# Editing a nanobody against a phage protein

The starting design is a 118-residue nanobody, modelled against a phage protein with its CDR3 loop lying across one face of the target and its CDR2 alongside. Every structure and outcome here is a model's prediction, untested by experiment.

Target sequence: MAFRDLIDDIDDVVFETLGDSARIEGREEPVLGMFAAPWLQPKLGKLNTGLREPRFEIRVSDSEGLKRGLLVSVDLPALDGGGDYDLLQLEPSGDGLVALILRLRP

Starting nanobody: QVQLVETGGGLVQPGGSLKLSCAASGSISGIDAMGWYRQAPGKQRELVATMWDSGSTYSEDSVKGRFTISRDNAKNTVYLQMNSLKPEDTAVYYCNALRLGDVAEHYWGQGTQVTVSS

A model of the two together, with the target as the first chain:
């Protein structure tokens, strides 16, 4: 058994128990995912702005029907990036995940 | 506008092998991933394996090391090589295509039955 195989098993348990939760417009149940916010590098004005936007990575099986403009409400404290976001686009993320690229609503 | 046709399902004994094929046609420009899901009786459909347009692959833990996804770009076809089959692999296997854009759309084939039984 490779170390990566063991990590994959742990990632599934961590995803289910320690993953972030968001409510997405049109879904009755919260969607599990991994939230990342751009607090790391505020100075980068590179052409690849996707690296600068908040994102919520979800399982690819949870992606059907998601579209630009949906409300995504990230269930975290505001200091950790919780709040209401517009879904800007979806991007491949790998490892069975899709990235929801977000923009905070005013 | 994306048509997916699966072939290769059937009845096999435990420990056996099958190879599923899925040919895509129609409006296939912009497909970001193709892959396989399965649904056993009384269970929800689950992801089995995904081939991204980049060539990157993903397989669920329950099939890693036994199932391999591959593709033939000239034929717009993805394959699922299924080895060391177990009774718990018995399911309808569905080909899936994913287009990410303004709306994430999944396209589905009709499914092919795989039965692993003595």
């Amino acid at each position: 058994m490779a170390f990566r195989d063991l990590i994959d098993d742990i990632d599934d348990v961590v995803f289910e128990t320690l993953g972030d939760s968001a409510r997405i417009e049109g879904r009755e149940e919260p969607v599990l995912g991994m939230f990342a916010a751009p607090w790391l590098q505020p100075k980068l004005g590179k052409l690849n702005t996707g690296l600068r936007e908040p994102r919520f990575e979800i399982r690819v099986s949870d992606s059907e029907g998601l579209k630009r403009g949906l409300l995504v409400s990230v269930d975290l404290p505001a200091l950790d990036g919780g709040g209401d976001y517009d879904l800007l686009q979806l991007e491949p993320s790998g490892d069975g995940l899709v990235a929801l690229i977000l923009r905070l609503r005013p | 506008q994306v048509q997916l046709v699966e072939t290769g399902g059937g009845l096999v004994q435990p420990g056996g092998s099958l190879k599923l094929s899925c040919a895509a046609s129609g409006s296939i420009s912009g497909i970001d991933a193709m892959g396989w899901y399965r649904q056993a009786p009384g269970k929800q459909r689950e992801l089995v394996a995904t081939m991204w347009d980049s060539g990157s692959t993903y397989s669920e833990d329950s099939v890693k090391g036994r199932f391999t996804i591959s593709r033939d770009n000239a034929k717009n076809t993805v394959y699922l090589q299924m080895n060391s089959l177990k009774p718990e692999d018995t399911a309808v296997y569905y080909c899936n295509a994913l287009r990410l854009g303004d709306v994430a759309e999944h396209y589905w084939g009709q499914g092919t039955q795989v039965t692993v039984s003595s």

Numbering runs sequentially along each chain, without an antibody scheme. In CDR3, L100 rests on a target strand, while residues 102 to 104 follow the target's loop from G65 to R68 and H106 reaches the short helix before it. In CDR2, W52 touches the target's V60 and P92, and Y58 covers its D95 and G96. The framework's E60 and D61 sit near the target's similarly charged D12.

Each mutant is compared with the parent sequence, the best design up to that point. Edited positions always belong to the nanobody.

## 1. Position 104

Q: In CDR3, A104 touches the target's S63 and forms backbone hydrogen bonds with its G65 and L66. What does A to I at position 104 do?

A: It is predicted to be very harmful, and the model finds no reliable binding pose. With the backbones this close, a branched side chain probably has too little room.

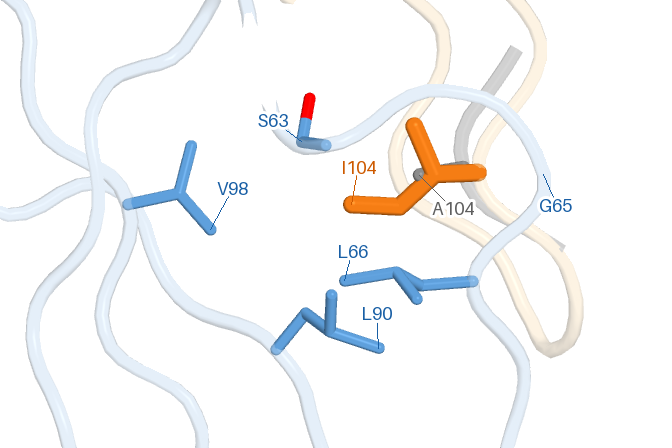
A to I at position 104 near target S63, G65, L66, L90 and V98, with the old side chain gray, the new one orange and target residues blue. Throughout, dashed lines are the polar contacts of just the one model drawn; the description keeps to bonds found in a majority of the models.

## 2. Position 102

Q: D102 in CDR3 meets the target's R68 through a backbone hydrogen bond and a salt bridge. How does D to E at position 102 fare?

A: It ranks higher and becomes the parent sequence. E102 keeps both interactions and also lies against R68, probably thanks to its extra methylene. Elsewhere, the nanobody's D32 reaches target P92, R45 pairs with target E64, and G101 makes a backbone hydrogen bond with target L90. CDR3 loses its contacts with target G65.

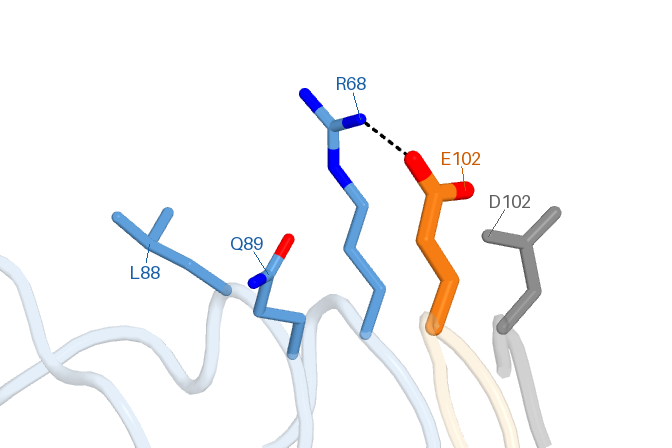
D to E at position 102, with target R68, L88 and Q89.

## 3. Position 106

Q: H106 in CDR3 hydrogen-bonds to the target's S63 and leans on its E64. What follows from H to D at position 106?

A: A large predicted loss. The nanobody adopts a different pose, with D106 forming salt bridges to the target's R68 and R103. In the original pose, an acid would probably be repelled by target E64.

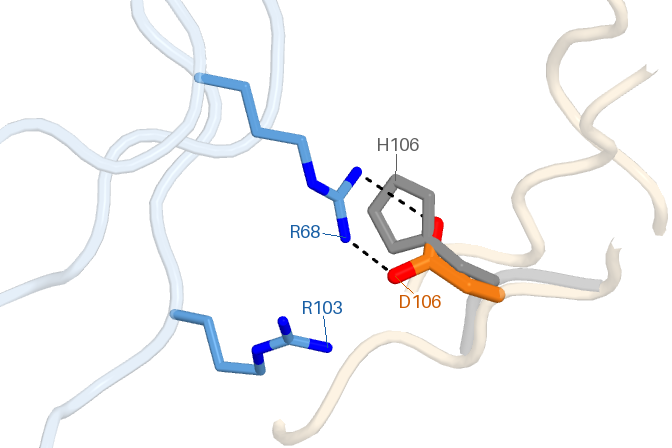
H to D at position 106, with target R68 and R103 and the parent binder laid onto the mutant's pose.

## 4. Position 104

Q: A104 now touches the target's S63 and L90, and its backbone bonds to target L66. What about A to N at position 104?

A: The mutant ranks far lower, and its placement is uncertain. Both polar asparagine and nonpolar isoleucine fare badly here, which points to size as the likely problem.

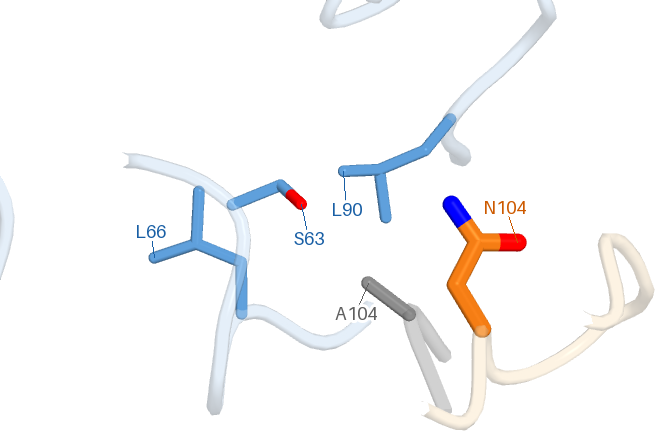
A to N at position 104, laid onto the parent's pose beside target S63, L66 and L90.

## 5. Positions 100 and 103

Q: In CDR3, L100 nestles among the target's L90, E91, P92 and V98, while V103 touches target K67. What happens with L to A at position 100 plus V to Q at position 103?

A: The pair is predicted to be very harmful, leaving no dependable pose. Lost hydrophobic contact is a plausible cause, though this mutant cannot separate the edits.

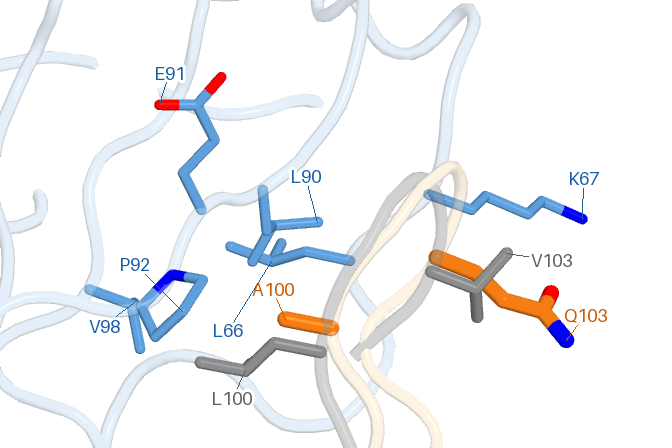
L to A at position 100 and V to Q at position 103, with target L66, K67, L90, E91, P92 and V98.

## 6. Position 100

Q: How does L to A at position 100 do alone, at that same patch of target L90, E91, P92 and V98?

A: It too ranks far lower, with no settled pose. Alanine probably leaves this largely nonpolar patch unfilled. That is enough to account for the previous result, so the effect of Q103 remains unknown.

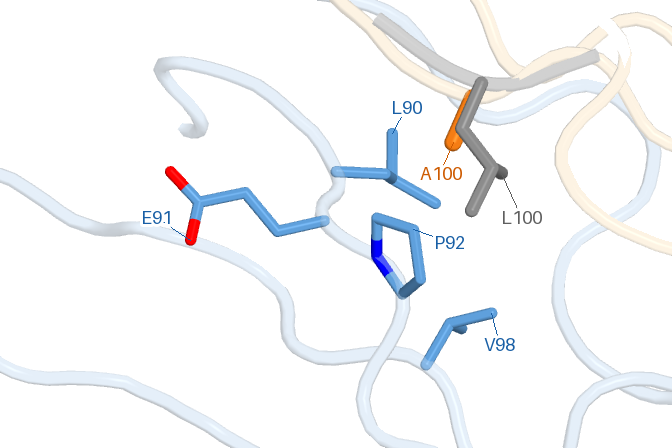
L to A at position 100, with target L90, E91, P92 and V98.

## 7. Position 103

Q: V103 rests against the target's K67. What is the effect of V to H at position 103?

A: It is predicted to be helpful and joins E102 in the parent sequence. H103 still touches K67, while E102 loses its salt bridge to target R68. The ring may suit lysine's long side chain, but the contacts do not explain the gain.

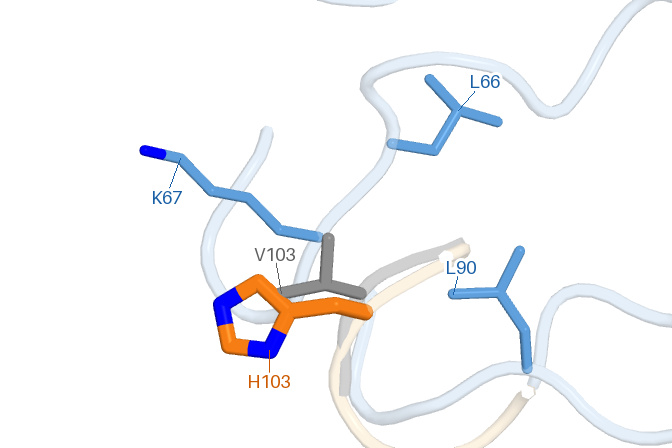
V to H at position 103, with target L66, K67 and L90.

## 8. Positions 58 and 100

Q: Y58 in CDR2 covers the target's D95 and G96, and L100 sits in the patch around target P92. What comes of Y to E at position 58 with L to I at position 100?

A: A large predicted loss, with no trustworthy pose. Glutamate brings negative charge toward target D95, and isoleucine branches closer to the backbone than leucine. Either could be responsible.

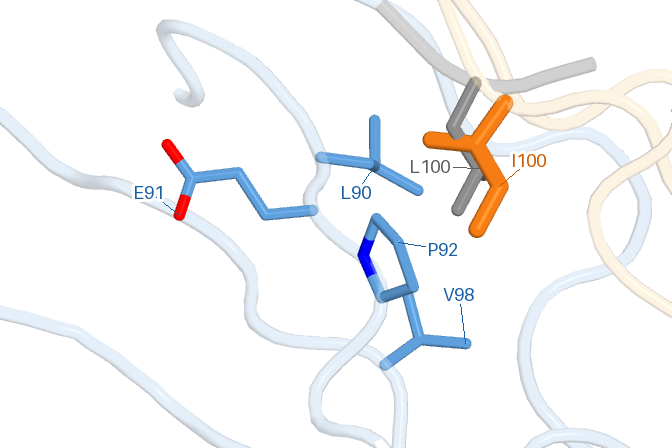
L to I at position 100, with target L90, E91, P92 and V98.

## 9. Position 100

Q: L100 contacts the target's L90, E91, P92 and V98. How does L to Y at position 100 compare?

A: It ranks far lower, and the model cannot place the nanobody with confidence. A rigid ring with a hydroxyl probably fits poorly in the space leucine occupies.

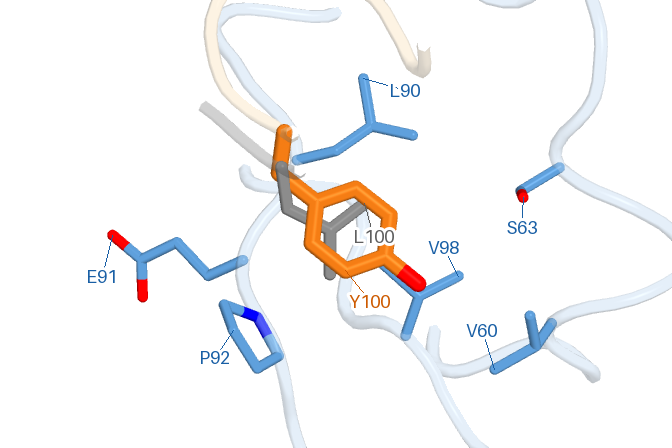
L to Y at position 100, with target V60, S63, L90, E91, P92 and V98.

## 10. Position 50

Q: T50 in CDR2 only grazes the target's V60. What does T to P at position 50 bring?

A: A predicted loss. P50 makes fuller contact with V60, and the nanobody's L47 and W52 gain contacts with target S61 and V98, respectively. However, Y37 loses target S61, W52 loses target G94, and Y58 loses target D95. Proline's constrained backbone may shift the surrounding residues unfavorably.

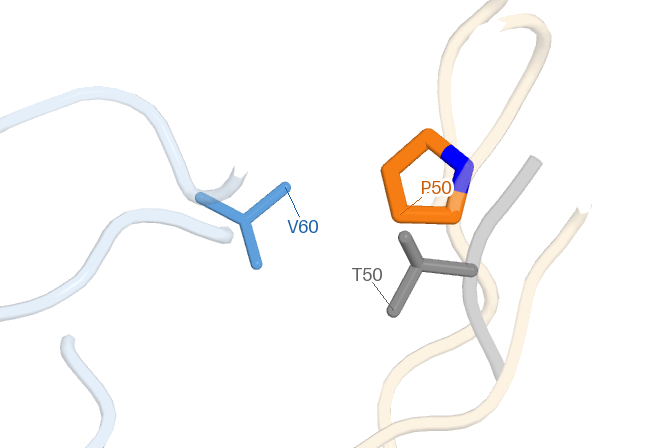
T to P at position 50, with target V60.

## 11. Positions 58 and 98

Q: Y58 lies over the target's D95 and G96, while L98 in CDR3 brushes target V60, S63 and V98. What about Y to R at position 58 with L to Q at position 98?

A: Together they are predicted to be very harmful, and no convincing pose emerges. Losing the aromatic cover could matter, as could putting a polar group near the target's valines. Neither edit is tested alone.

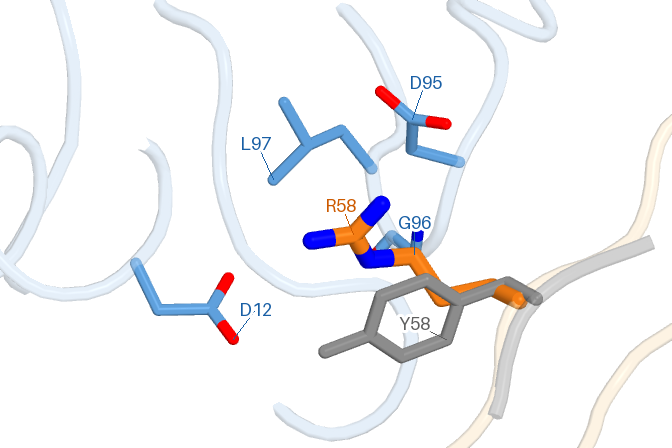
Y to R at position 58, laid onto the parent's pose beside target D12, D95, G96 and L97.

## 12. Positions 58 and 100

Q: With Y58 on the target's D95 and G96 and L100 in the patch around target P92, what do Y to E at position 58 and L to D at position 100 do?

A: The mutant ranks far lower and has no reliable pose. Both edits put acids near target acids, D95 and E91, and burying D100 would probably be costly. Their separate effects are unknown.

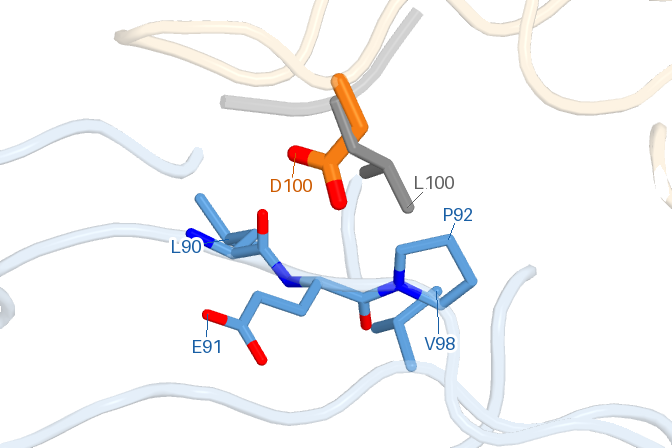
L to D at position 100, laid onto the parent's pose beside target L90, E91, P92 and V98.

## 13. Position 106

Q: H106 bonds to the target's S63 and touches its E64. How does H to R at position 106 fare?

A: It is predicted to be very harmful, with the pose left uncertain. Although arginine complements E64 in charge, it may be too long to reproduce histidine's hydrogen bond.

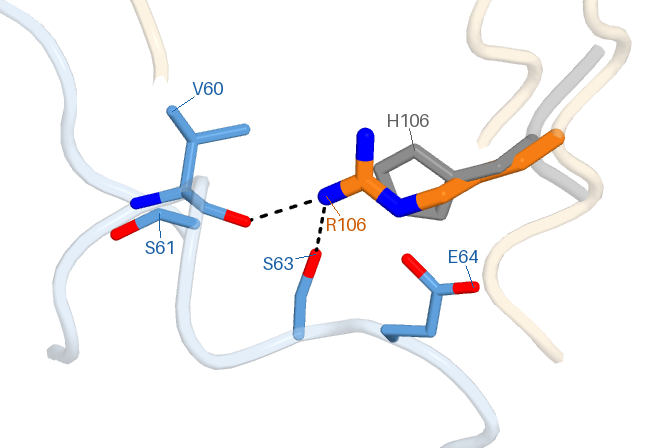
H to R at position 106, with target V60, S61, S63 and E64.

## 14. Position 106

Q: At the same site beside target S63 and E64, what does H to K at position 106 give?

A: A large predicted loss, again without a dependable pose. Aspartate, arginine and lysine all rank far below histidine, suggesting that its shape and hydrogen-bond geometry matter more than charge.

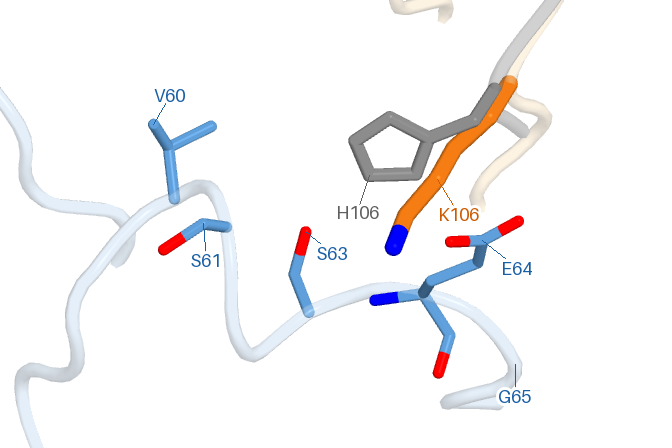
H to K at position 106, laid onto the parent's pose beside target V60, S61, S63, E64 and G65.

## 15. Position 32

Q: D32 in CDR1 touches the target's P92. What happens with D to E at position 32?

A: The mutant ranks lower. E32 keeps both the charge and the P92 contact, so the contacts offer no explanation. The shorter side chain may simply fit better.

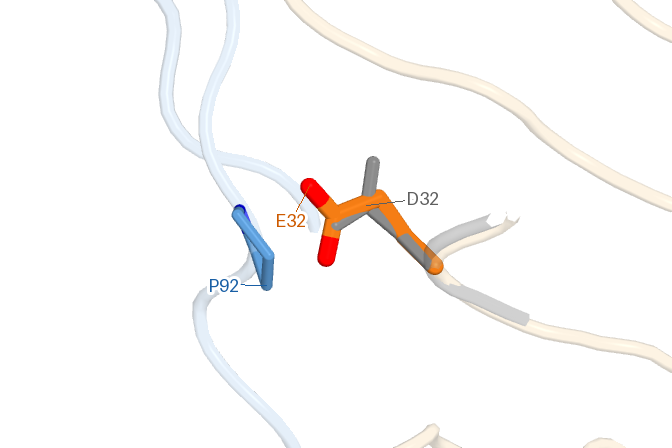
D to E at position 32, with target P92.

## 16. Positions 56 and 58

Q: In CDR2, S56 has no consistent target contact, while Y58 covers target D95 and G96. What comes of S to Y at position 56 with Y to K at position 58?

A: A predicted gain, and both edits enter the parent sequence. Y56 takes over the contacts with D95 and G96, K58 lightly touches target D12, and W52 loses target G94. The pair may work by keeping a ring on the loop while adding positive charge near an acidic helix. Neither edit can be credited alone.

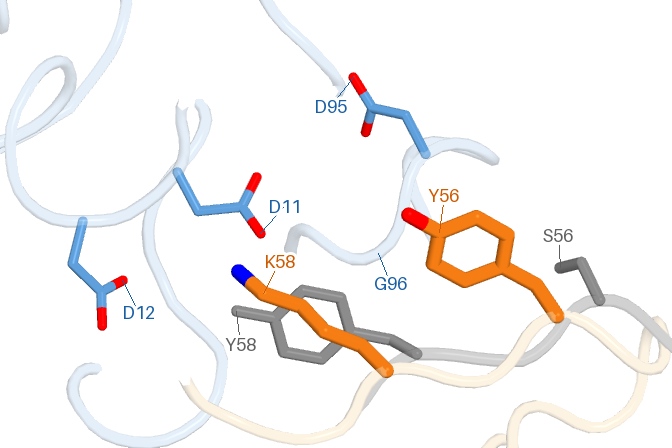
S to Y at position 56 and Y to K at position 58, with target D11, D12, D95 and G96.

## 17. Positions 100 and 102

Q: L100 occupies the patch around target P92, and E102 lies against target R68, bonded backbone to backbone. What about L to V at position 100 with E to Y at position 102?

A: The combination ranks far lower, and its pose is unresolved. Valine may underfill the patch, and tyrosine removes the negative charge near R68, but the effects cannot be separated.

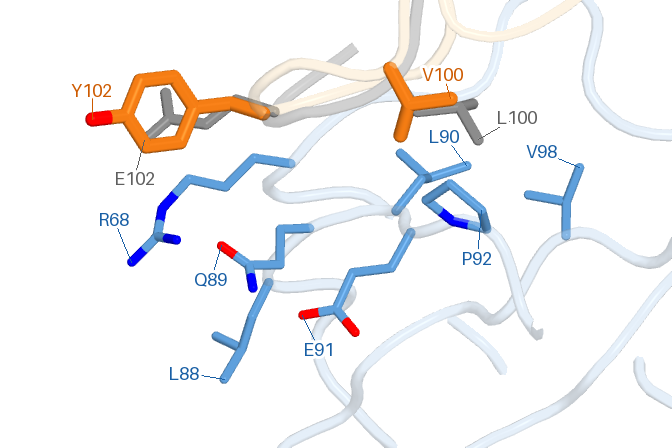
L to V at position 100 and E to Y at position 102, laid onto the parent's pose beside target R68, L88, Q89, L90, E91, P92 and V98.

## 18. Position 32

Q: D32 sits against the target's P92. What is the effect of D to L at position 32?

A: It is predicted to be very harmful, with no credible pose. Alongside the milder loss with glutamate, this suggests a preference for a short, polar side chain, perhaps to support the nanobody's own loops.

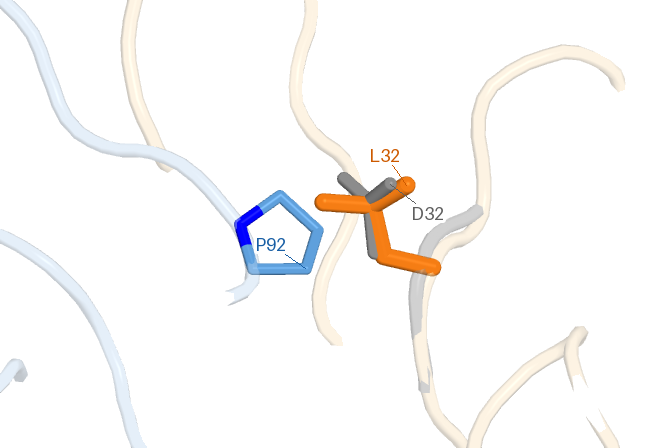
D to L at position 32, laid onto the parent's pose beside target P92.

## 19. Position 100

Q: L100 still contacts the target's L90, E91, P92 and V98. How does L to F at position 100 do?

A: It brings a large predicted loss, and the model cannot settle on a pose. Phenylalanine lacks tyrosine's hydroxyl yet also fares badly, so the patch probably selects for shape as well as hydrophobicity.

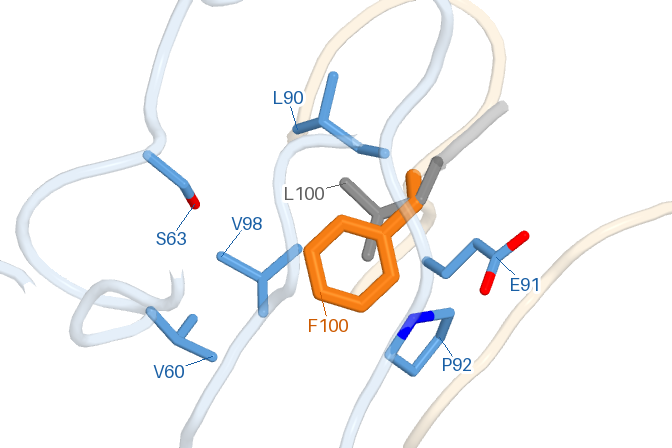
L to F at position 100, with target V60, S63, L90, E91, P92 and V98.

## What this target wants from a binder

The best design is mutant 16, which ranks far higher than the start and has a confidently predicted interface. It carries S to Y at position 56, Y to K at position 58, D to E at position 102 and V to H at position 103.

Final nanobody: QVQLVETGGGLVQPGGSLKLSCAASGSISGIDAMGWYRQAPGKQRELVATMWDSGYTKSEDSVKGRFTISRDNAKNTVYLQMNSLKPEDTAVYYCNALRLGEHAEHYWGQGTQVTVSS

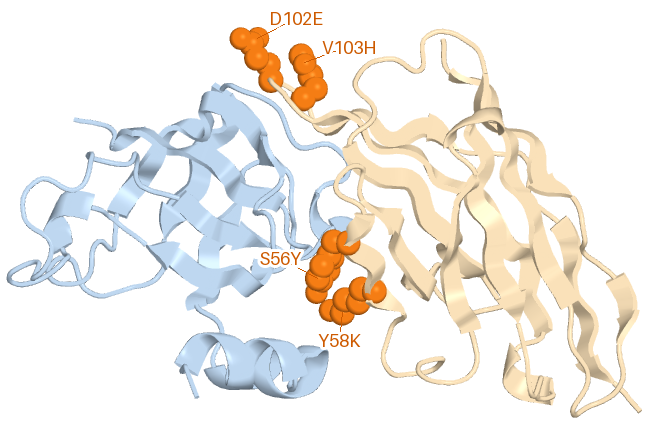
The final complex, with the target pale blue, the binder pale orange and the side chains that differ from the start as orange spheres.

The predictions favor a closely fitted CDR3: leucine at 100 in the patch formed by target L90, E91, P92 and V98, small alanine at 104, and histidine at 106 bonding to target S63. Backbone hydrogen bonds tie G101, E102 and A104 to the target's L90, R68 and L66, respectively. Glutamate is preferred to aspartate at 102, and histidine to valine at 103, beside target K67.

Around that core, they favor the short D32 at target P92, and Y56 over target D95 and G96 in combination with K58. W52 spans target V60, P92, G96 and L97, while the framework's R45 and K64 form salt bridges with target E64 and D11, though none of these nanobody residues is varied.

The predictions argue against shrinking position 100 or making it aromatic, enlarging 104, putting D, R or K at 106, using E or L at 32, and placing proline at 50.